The target was a photoreceptor-specific nuclear receptor-like protein from Bilateria, a member of a family of transcription factors that grip DNA through zinc fingers.

Target sequence: MMEEHLSNIHPSSSPSESSGSSGTDCDSRGALSPALLCKVCGDTSSGKHYGIYACNGCSGFFKRSVRRRLIYRCQAGTGMCPVDKAHRNQCQACRLKKCLQAGMNKD

The site combined a helical surface, bearing the basic residues K63, R64, R67, R68 and R95, with loops that included L70, Y72, Q75, A76 and the stretch from K85 to C91. Q92 lay just past that stretch, in a helix.

The starting binder was a helical miniprotein of 75 residues: SEEEEYRIIRRLLQELRELAIEALERVEDEEDREEIMEIFSEMRDIISDLRGDFSPNYINSFYQRYAEAMEIIEQ

Co-folded model of the target and the binder:
Amino acid sequence: MMEEHLSNIHPSSSPSESSGSSGTDCDSRGALSPALLCKVCGDTSSGKHYGIYACNGCSGFFKRSVRRRLIYRCQAGTGMCPVDKAHRNQCQACRLKKCLQAGMNKD
Amino acid sequence: SEEEEYRIIRRLLQELRELAIEALERVEDEEDREEIMEIFSEMRDIISDLRGDFSPNYINSFYQRYAEAMEIIEQ
Repeated sequence: MMEEHLSNIHPSSSPSESSGSSGTDCDSRGALSPALLCKVCGDTSSGKHYGIYACNGCSGFFKRSVRRRLIYRCQAGTGMCPVDKAHRNQCQACRLKKCLQAGMNKD
Repeated sequence: SEEEEYRIIRRLLQELRELAIEALERVEDEEDREEIMEIFSEMRDIISDLRGDFSPNYINSFYQRYAEAMEIIEQ
């Protein structure tokens, strides 16, 4: 089983949280505000999940990867597969890497 | 060919349907149910992507999720 990978993950801690009062900033410009977008794939965020703004899909993906202690292999071998809304389901290794790089953590 | 691609897409849809029926019958844990439903959502998205760009990478991605779902069903 691939359990030890999760125990070695120590994303940087966020020192403080200010409650999400950014709701007053939902203007409909040509691009969504960064606070309204998933930090992993750029889809619409459903709120904070695991310490970052994320869509339900990336939140659920991270939850199951951690819960099941899944270890993924990048089939391209590059570790640099695109992770955006259109490509996030192609490489689970790169999606999880980006979740961790974006600051997702179980704590 | 387009005809073979269409046949493959239909097969993946049928396999997902059958997998969902099996999960409904055998997965009782609420958290496992939430997890497998997210896996199915990813599998539906993968099939949609395959319709737009028929690539073996998407087929491989589908079966990775199939295996994950089966592990939950069979645990």

Its second helix laid acidic side chains against the target's basic surface, while its third met target N89, Q90 and Q92. Each round applied mutations to the best design so far, the incumbent. All structures and outcomes here came from computational prediction, and none was tested by experiment.

Round 1 tried Y58Q+E68D. Binder Y58 had hydrogen-bonded to and rested against target Q90, while binder E68 paired with target R64 and hydrogen-bonded to Q92. The variant ranked far worse and could not be placed reliably on the target. Both replacements were smaller and may have fallen short of their partners, though their effects could not be separated.

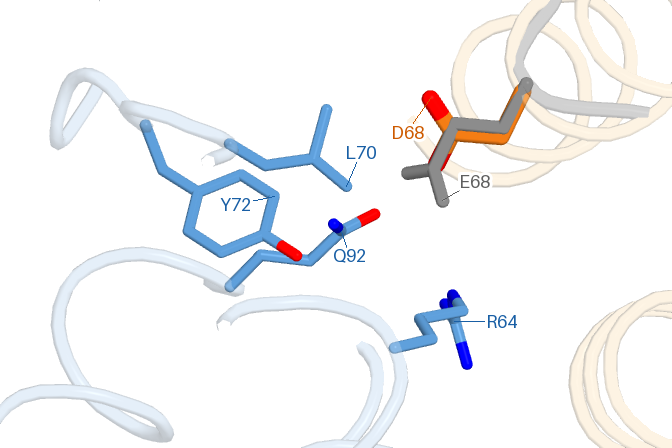
Close-up of E68D near target R64, L70, Y72 and Q92, with the old side chain gray, the new one orange and target residues blue. Here and below, any dashes link polar atoms that lie close in one sampled model; only those that persist from model to model count as bonds in the text.

Round 2 combined E34K+D49S. Binder E34 had formed a salt bridge with target K63, and D49 only grazed target A86. Predicted binding was much weaker. The binder shifted to another pose, where neither new residue kept a lasting contact. Setting a lysine opposite a lysine plausibly contributed.

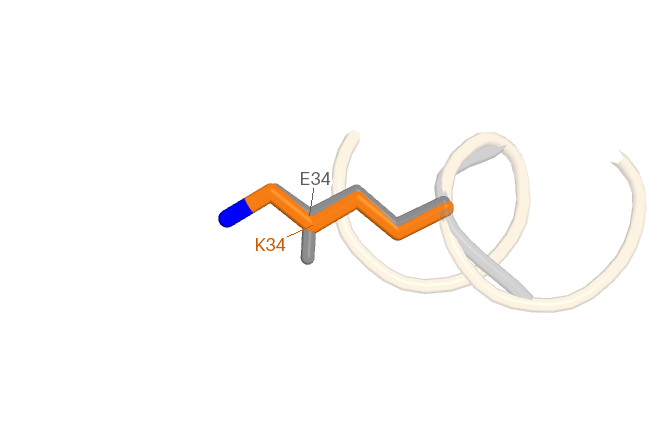
Close-up of the binder mutation E34K, shown without target residues.

In round 3, D45L+Y58N replaced an aspartate at the fringe of target R88 and N89, along with the tyrosine on Q90. The modelled interface deteriorated sharply, leaving no dependable pose. Leucine offered no charge to complement the nearby arginine and asparagine lacked the ring's broad surface, so either could have mattered.

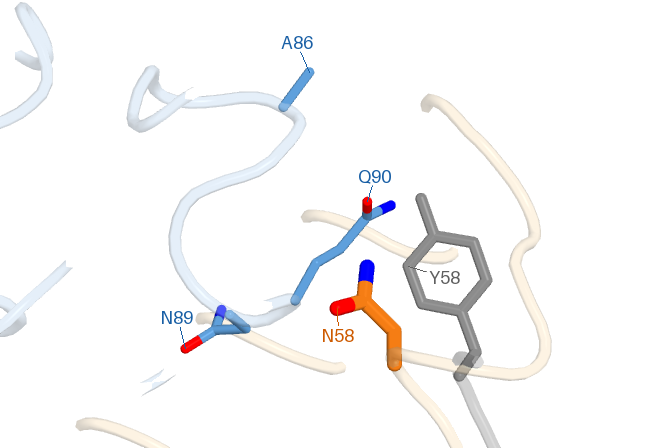
Close-up of Y58N with target A86, N89 and Q90.

D32G+Q64V followed in round 4. Binder D32 had made salt bridges to target R67 and R68, whereas binder Q64 merely brushed target Q75 and Q92. The calculation strongly disfavored the pair and gave no trustworthy arrangement. Besides removing a negative charge, the mutations put two poor helix formers into helices, a possible further cost.

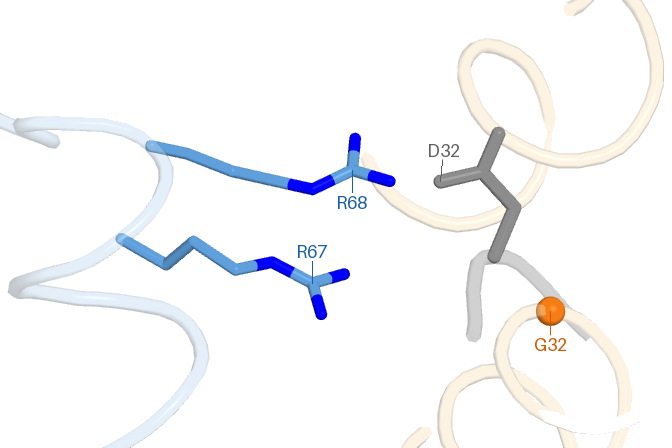
Close-up of D32G with target R67 and R68.

Round 5 tested D29E+D32K. Binder D29 had paired with target R67 from a loop, and D32 with both R67 and R68. This design ranked far below the incumbent, its placement uncertain. The first mutation preserved the charge, so the likelier culprit was the lysine introduced beside the target's arginines.

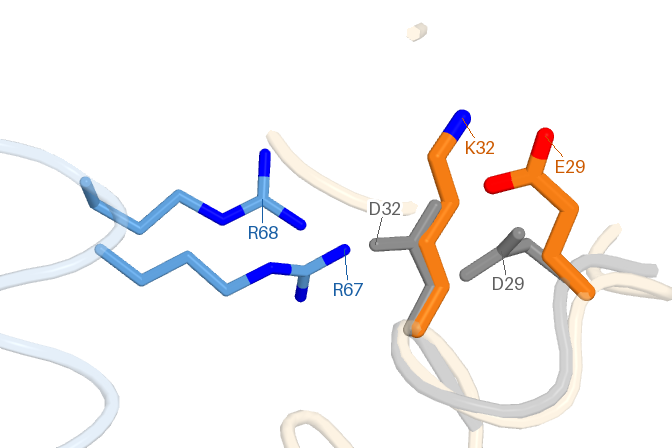
Close-up of D32K and D29E with target R67 and R68.

Round 6 brought D49L+S61K. Binder D49 had sat at the edge of target A86, and binder S61 hydrogen-bonded to the backbone of target N89 and Q90. The change was computed to be highly unfavorable. The binder docked differently, with neither new side chain consistently engaged. A small hydroxyl can tuck against a loop's backbone, where a long, charged lysine probably did not fit.

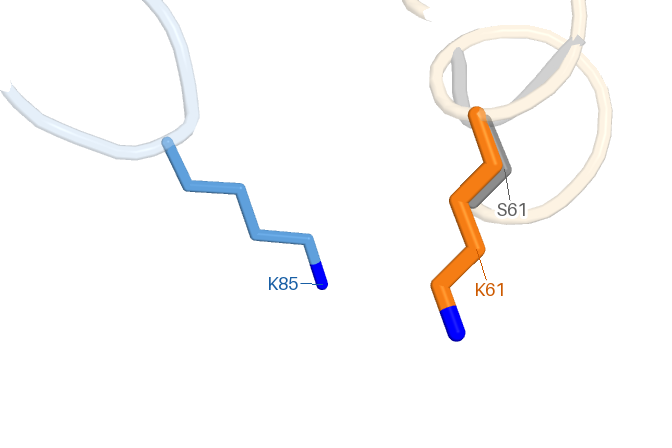
Close-up of S61K with target K85.

E42D+E68K, in round 7, altered two glutamates that shared target R64. Binder E42 also paired with target R95 and touched N89, and binder E68 also hydrogen-bonded to Q92. Predicted binding fell steeply, and no convincing complex emerged. Shortening one acid and reversing the charge of the other likely left R64 poorly complemented.

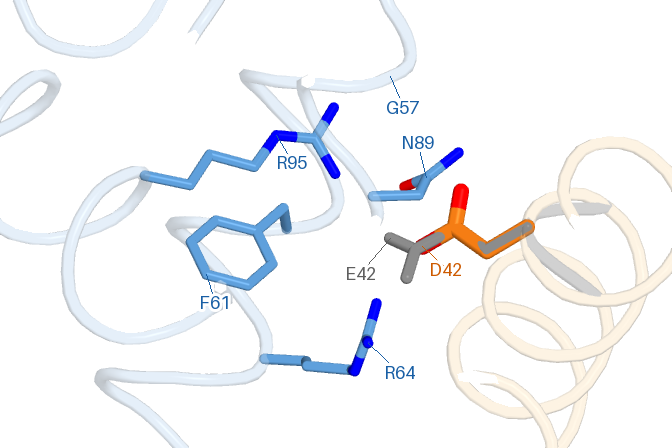
Close-up of E42D with target G57, F61, R64, N89 and R95.

Round 8 paired Y58M+R65K. Binder Y58 lay on target Q90. Binder R65 hydrogen-bonded to the backbone of target N89 and leaned on N89 and Q92, close to the like charges of target R64 and R95. The result ranked much worse, without a reliable pose. Lysine would have kept that repulsion while offering fewer ways to hydrogen-bond, and methionine gave up the tyrosine's hydroxyl.

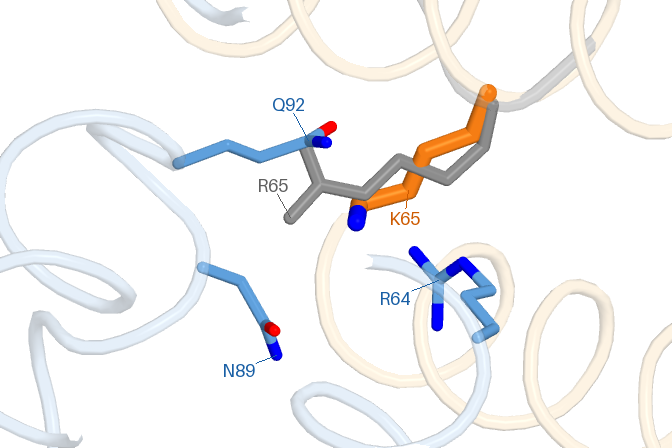
Close-up of R65K with target R64, N89 and Q92.

In round 9 the mutations were E31Y+E34K. Binder E31 had lain against target K63 and R67 and formed salt bridges with both, and E34 also paired with K63. The modelled interface deteriorated badly, and the binder's position became unclear. Making this part of the helix more positive probably suited the basic surface poorly.

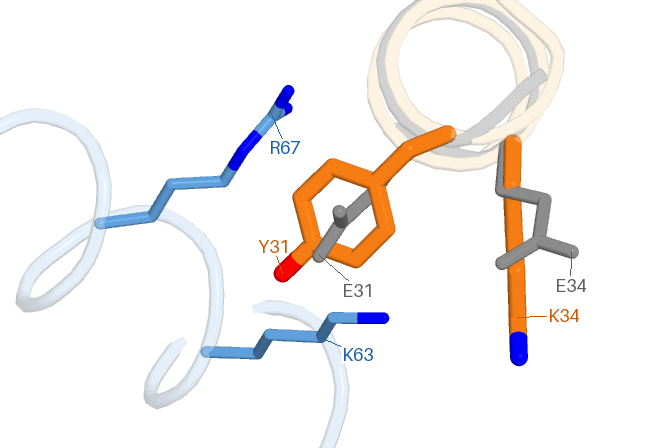
Close-up of E31Y and E34K with target K63 and R67.

Round 10 tried E31F+Q75R, changing the same partner of target K63 and R67 as well as the binder's last residue, which had hydrogen-bonded to target R68. It too was heavily disfavored, with no credible docking. Aromatic rings can stack on arginine, but any such benefit seemed insufficient to offset a lost acid and an added positive charge.

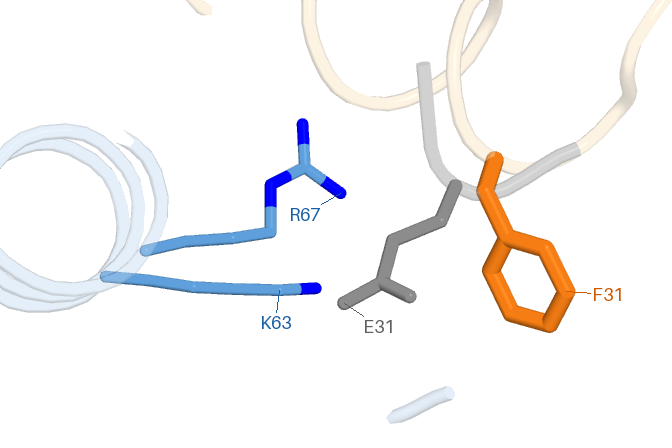
Close-up of E31F with target K63 and R67.

Round 11 introduced Y58H+R65H, replacing the binder's tyrosine on target Q90 and its arginine against N89 and Q92. Predicted binding was far weaker, and the pose was unresolved. Mostly neutral histidine should have eased the repulsion at position 65, so that relief alone was apparently not enough in this pair. The starting design remained the incumbent.

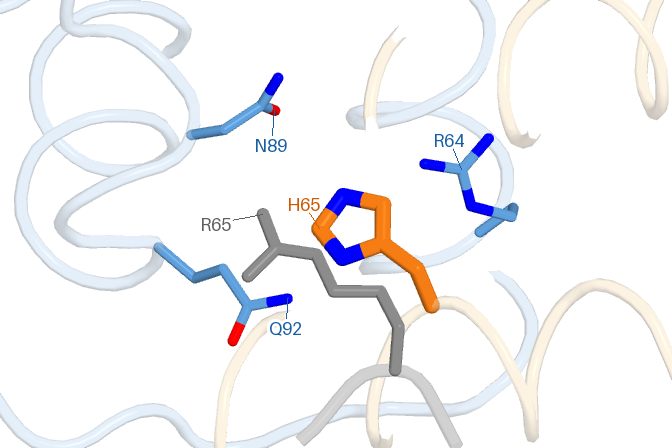
Close-up of R65H with target R64, N89 and Q92.

Round 12 tested N57Y+R65Y. Binder N57 had made no lasting contact, while R65 touched target N89 and Q92 amid nearby positive charges. The modelled interface improved, and both mutations were carried forward. Binder Y57 settled on target Q75 and A76. Y65 still lay against target N89 and Q92, and hydrogen-bonded to N89 and R95.

Tyrosine plausibly suited position 65 because it was uncharged yet long enough to reach R95, although the added surface at 57 could equally have helped. Elsewhere, binder E38 gained salt bridges to target K63 and R64, and E42 a hydrogen bond to N89, while binder E31 and E34 let go of K63.

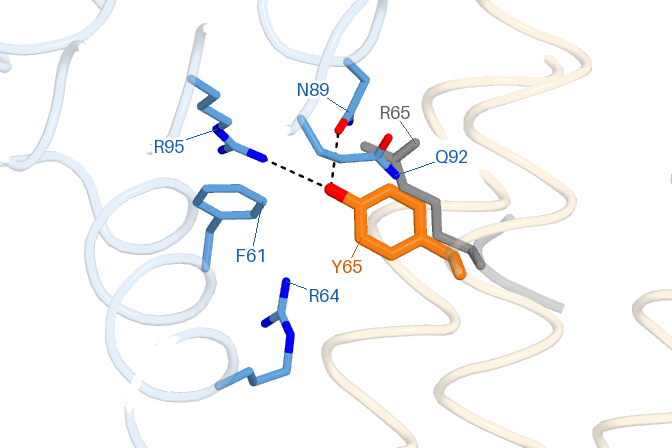
Close-up of R65Y with target F61, R64, N89, Q92 and R95.

Round 13 applied E35Q+Q64I to this new incumbent. Binder E35 had rested on target R64 and R68 and paired with R67 and R68, and binder Q64 now lay against target Y72 and Q92. The variant ranked worse. Q35 still touched R64 but made only a hydrogen bond to R68, while I64 kept the glutamine's neighbors. Binder E68 gained a hydrogen bond to target Y72, and E38 lost K63. The missing salt bridges offered the simplest explanation.

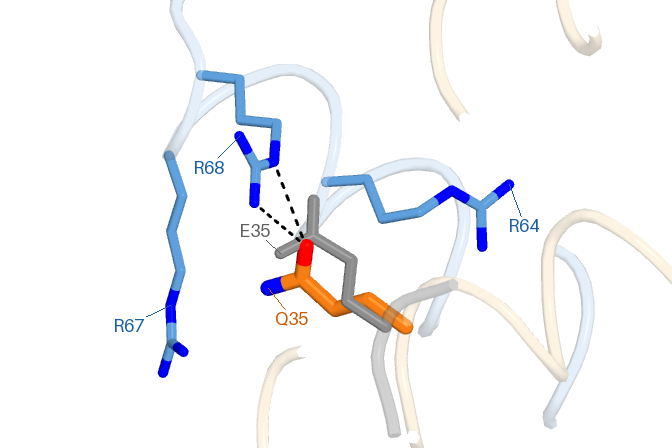
Close-up of E35Q with target R64, R67 and R68.

D45E+N60H came in round 14. Binder D45 had hardly reached target R88 and N89, and binder N60 rested on target Q75. Predicted binding was stronger, making this the incumbent. E45 formed salt bridges with target K85 and R88 and hydrogen-bonded to N89. H60 stayed on Q75, and binder S61 lost a hydrogen bond to target Q92. Glutamate's extra methylene seemed to bring the charge within reach of the basic loop, though histidine may have shared the credit.

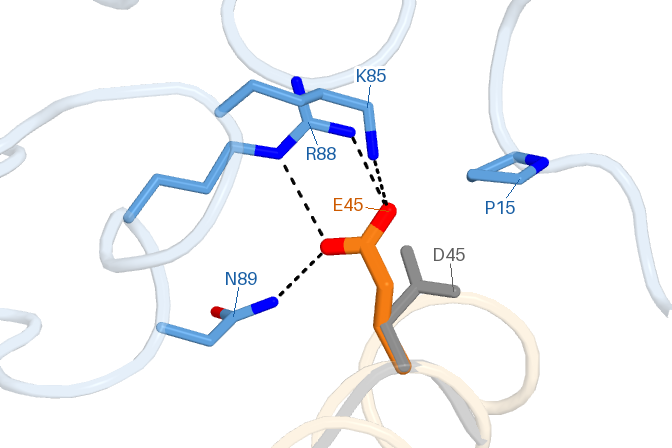
Close-up of D45E with target K85, R88 and N89.

Round 15 combined E38H+Y65A. Binder E38 had bridged target K63 and R64, and Y65 had engaged target N89, Q92 and R95. The pair was computed to be very unfavorable. The binder moved to a different pose, with neither replacement in regular contact. Removing an acid from one helix and a large ring from the other probably loosened both sides of the interface.

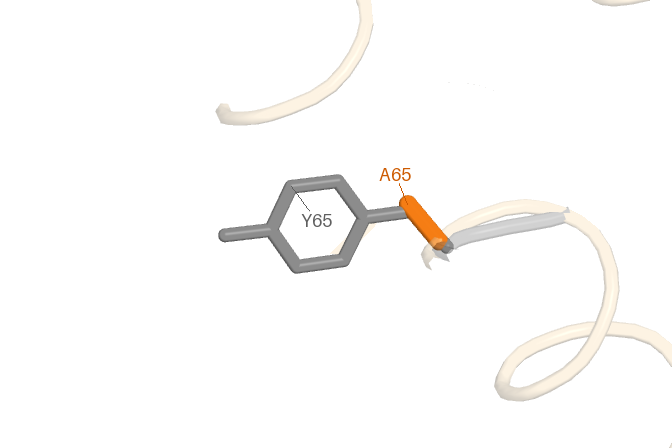
Close-up of the binder mutation Y65A, shown without target residues.

In round 16, L24F+I72V changed a first-helix leucine with no persistent target contact and an isoleucine resting on target R68. The ranking was essentially unchanged, and the incumbent stayed. F24 remained out of contact and the shorter V72 only skimmed R68, suggesting that close packing there mattered little.

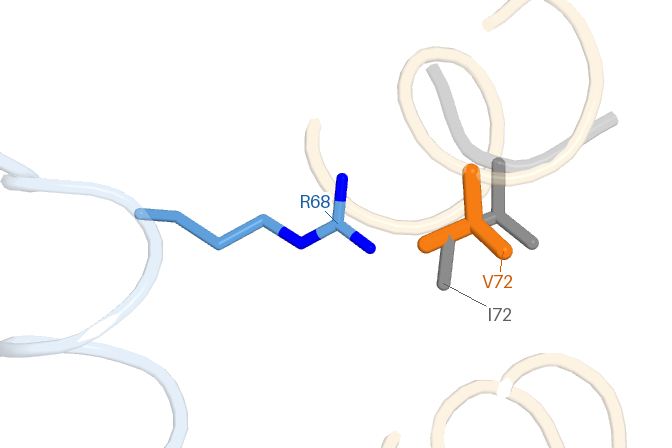
Close-up of I72V with target R68.

Round 17 tried A23R+Q64M. Binder A23 had not engaged the target, while binder Q64 lay against target Y72 and Q92. The modelled interface deteriorated. R23 found no partner, and M64 made only glancing contact with those residues. Binder D29 and D32 regained salt bridges to target R67, and E31 settled against it, so the contacts did not fully explain the decline. Looser packing at 64 or the added positive charge may have been responsible.

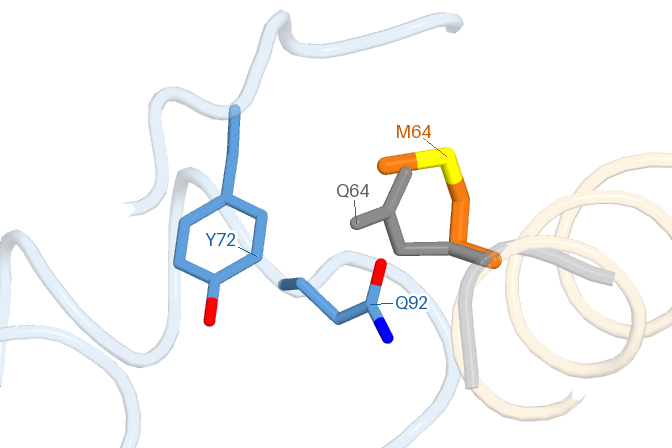
Close-up of Q64M with target Y72 and Q92.

Round 18 tested E42Y+E45V. Binder E42 had paired with target R64 and R95, E45 with target K85 and R88, and both hydrogen-bonded to N89. Predicted binding was much weaker, with no dependable placement. Neither replacement could form a salt bridge, which likely left this basic region without its main partners.

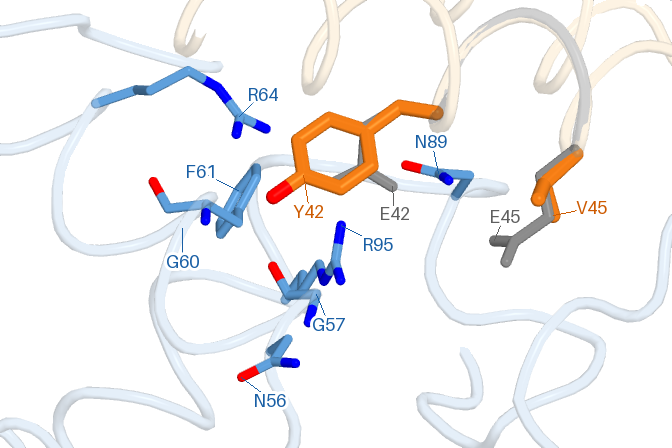
Close-up of E42Y and E45V with target residues including F61, R64, N89 and R95.

Round 19 brought A20I+Y58E. Binder A20 had no regular target contact, while Y58 now hydrogen-bonded to the backbone of target A86 and lay across N89 and Q90. The variant ranked about level with the incumbent and was not adopted. I20 stayed out of contact, and E58 still lay on N89 and Q90. Binder Y57 picked up target Q90, while E45 lost its hydrogen bond to N89 and S61 its bond to the Q90 backbone. A ring at 58 thus appeared dispensable in this background, a caution against blaming earlier declines on that position alone.

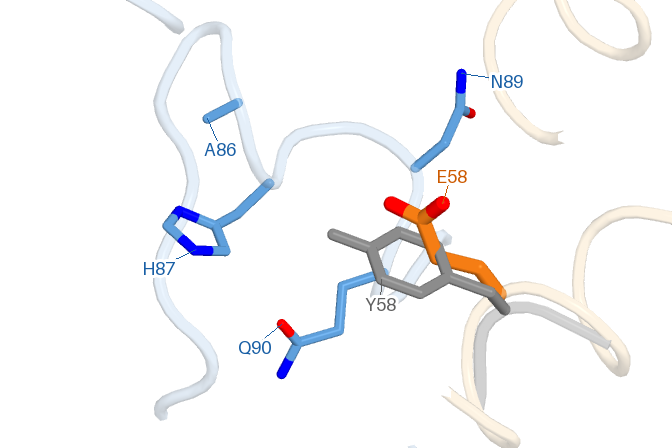
Close-up of Y58E with target A86, H87, N89 and Q90.

The best design overall was the incumbent from round 14, carrying D45E+N57Y+N60H+R65Y. It ranked far better than the start, with a confidently predicted interface.

Final sequence: SEEEEYRIIRRLLQELRELAIEALERVEDEEDREEIMEIFSEMREIISDLRGDFSPYYIHSFYQYYAEAMEIIEQ

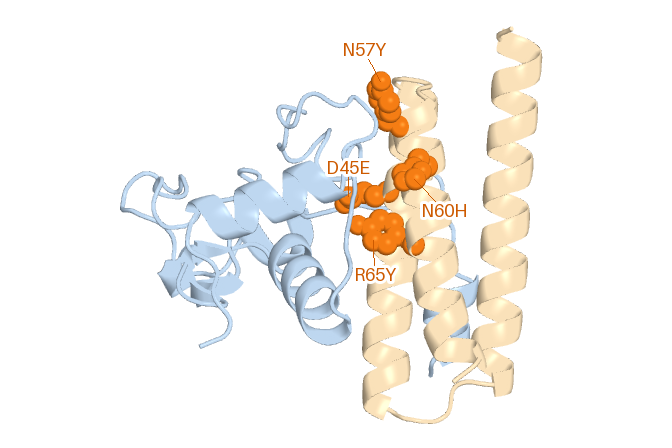
The whole final complex, with the target pale blue, the binder pale orange and side chains that differ from the start shown as orange spheres.

Against this target, the predictions favored a row of glutamates along the binder's second helix. E31 met target R67, E35 met R67 and R68, E38 met K63 and R64, E42 met R64 and R95, and E45 met K85 and R88. Reach appeared to matter alongside charge, especially at 45. Between these acids, binder I39 and I46 provided nonpolar packing against target R64 and N89.

On the third helix, the calculation favored uncharged side chains fitted to the target's loops. These were tyrosine at 65 for target N89, Q92 and R95, tyrosine at 57 and histidine at 60 around target Q75, a small serine at 61 for the loop backbone, and glutamine at 64 against target Y72 and Q92. Binder positions 58 and 72 looked more tolerant, as did 20 and 24 away from the interface.

The predictions argued against adding positive charge near the site, neutralizing the acidic row, or stripping the large side chain from position 65. Because every mutation was tested with a partner, these broad patterns were better supported than the verdict on any single residue.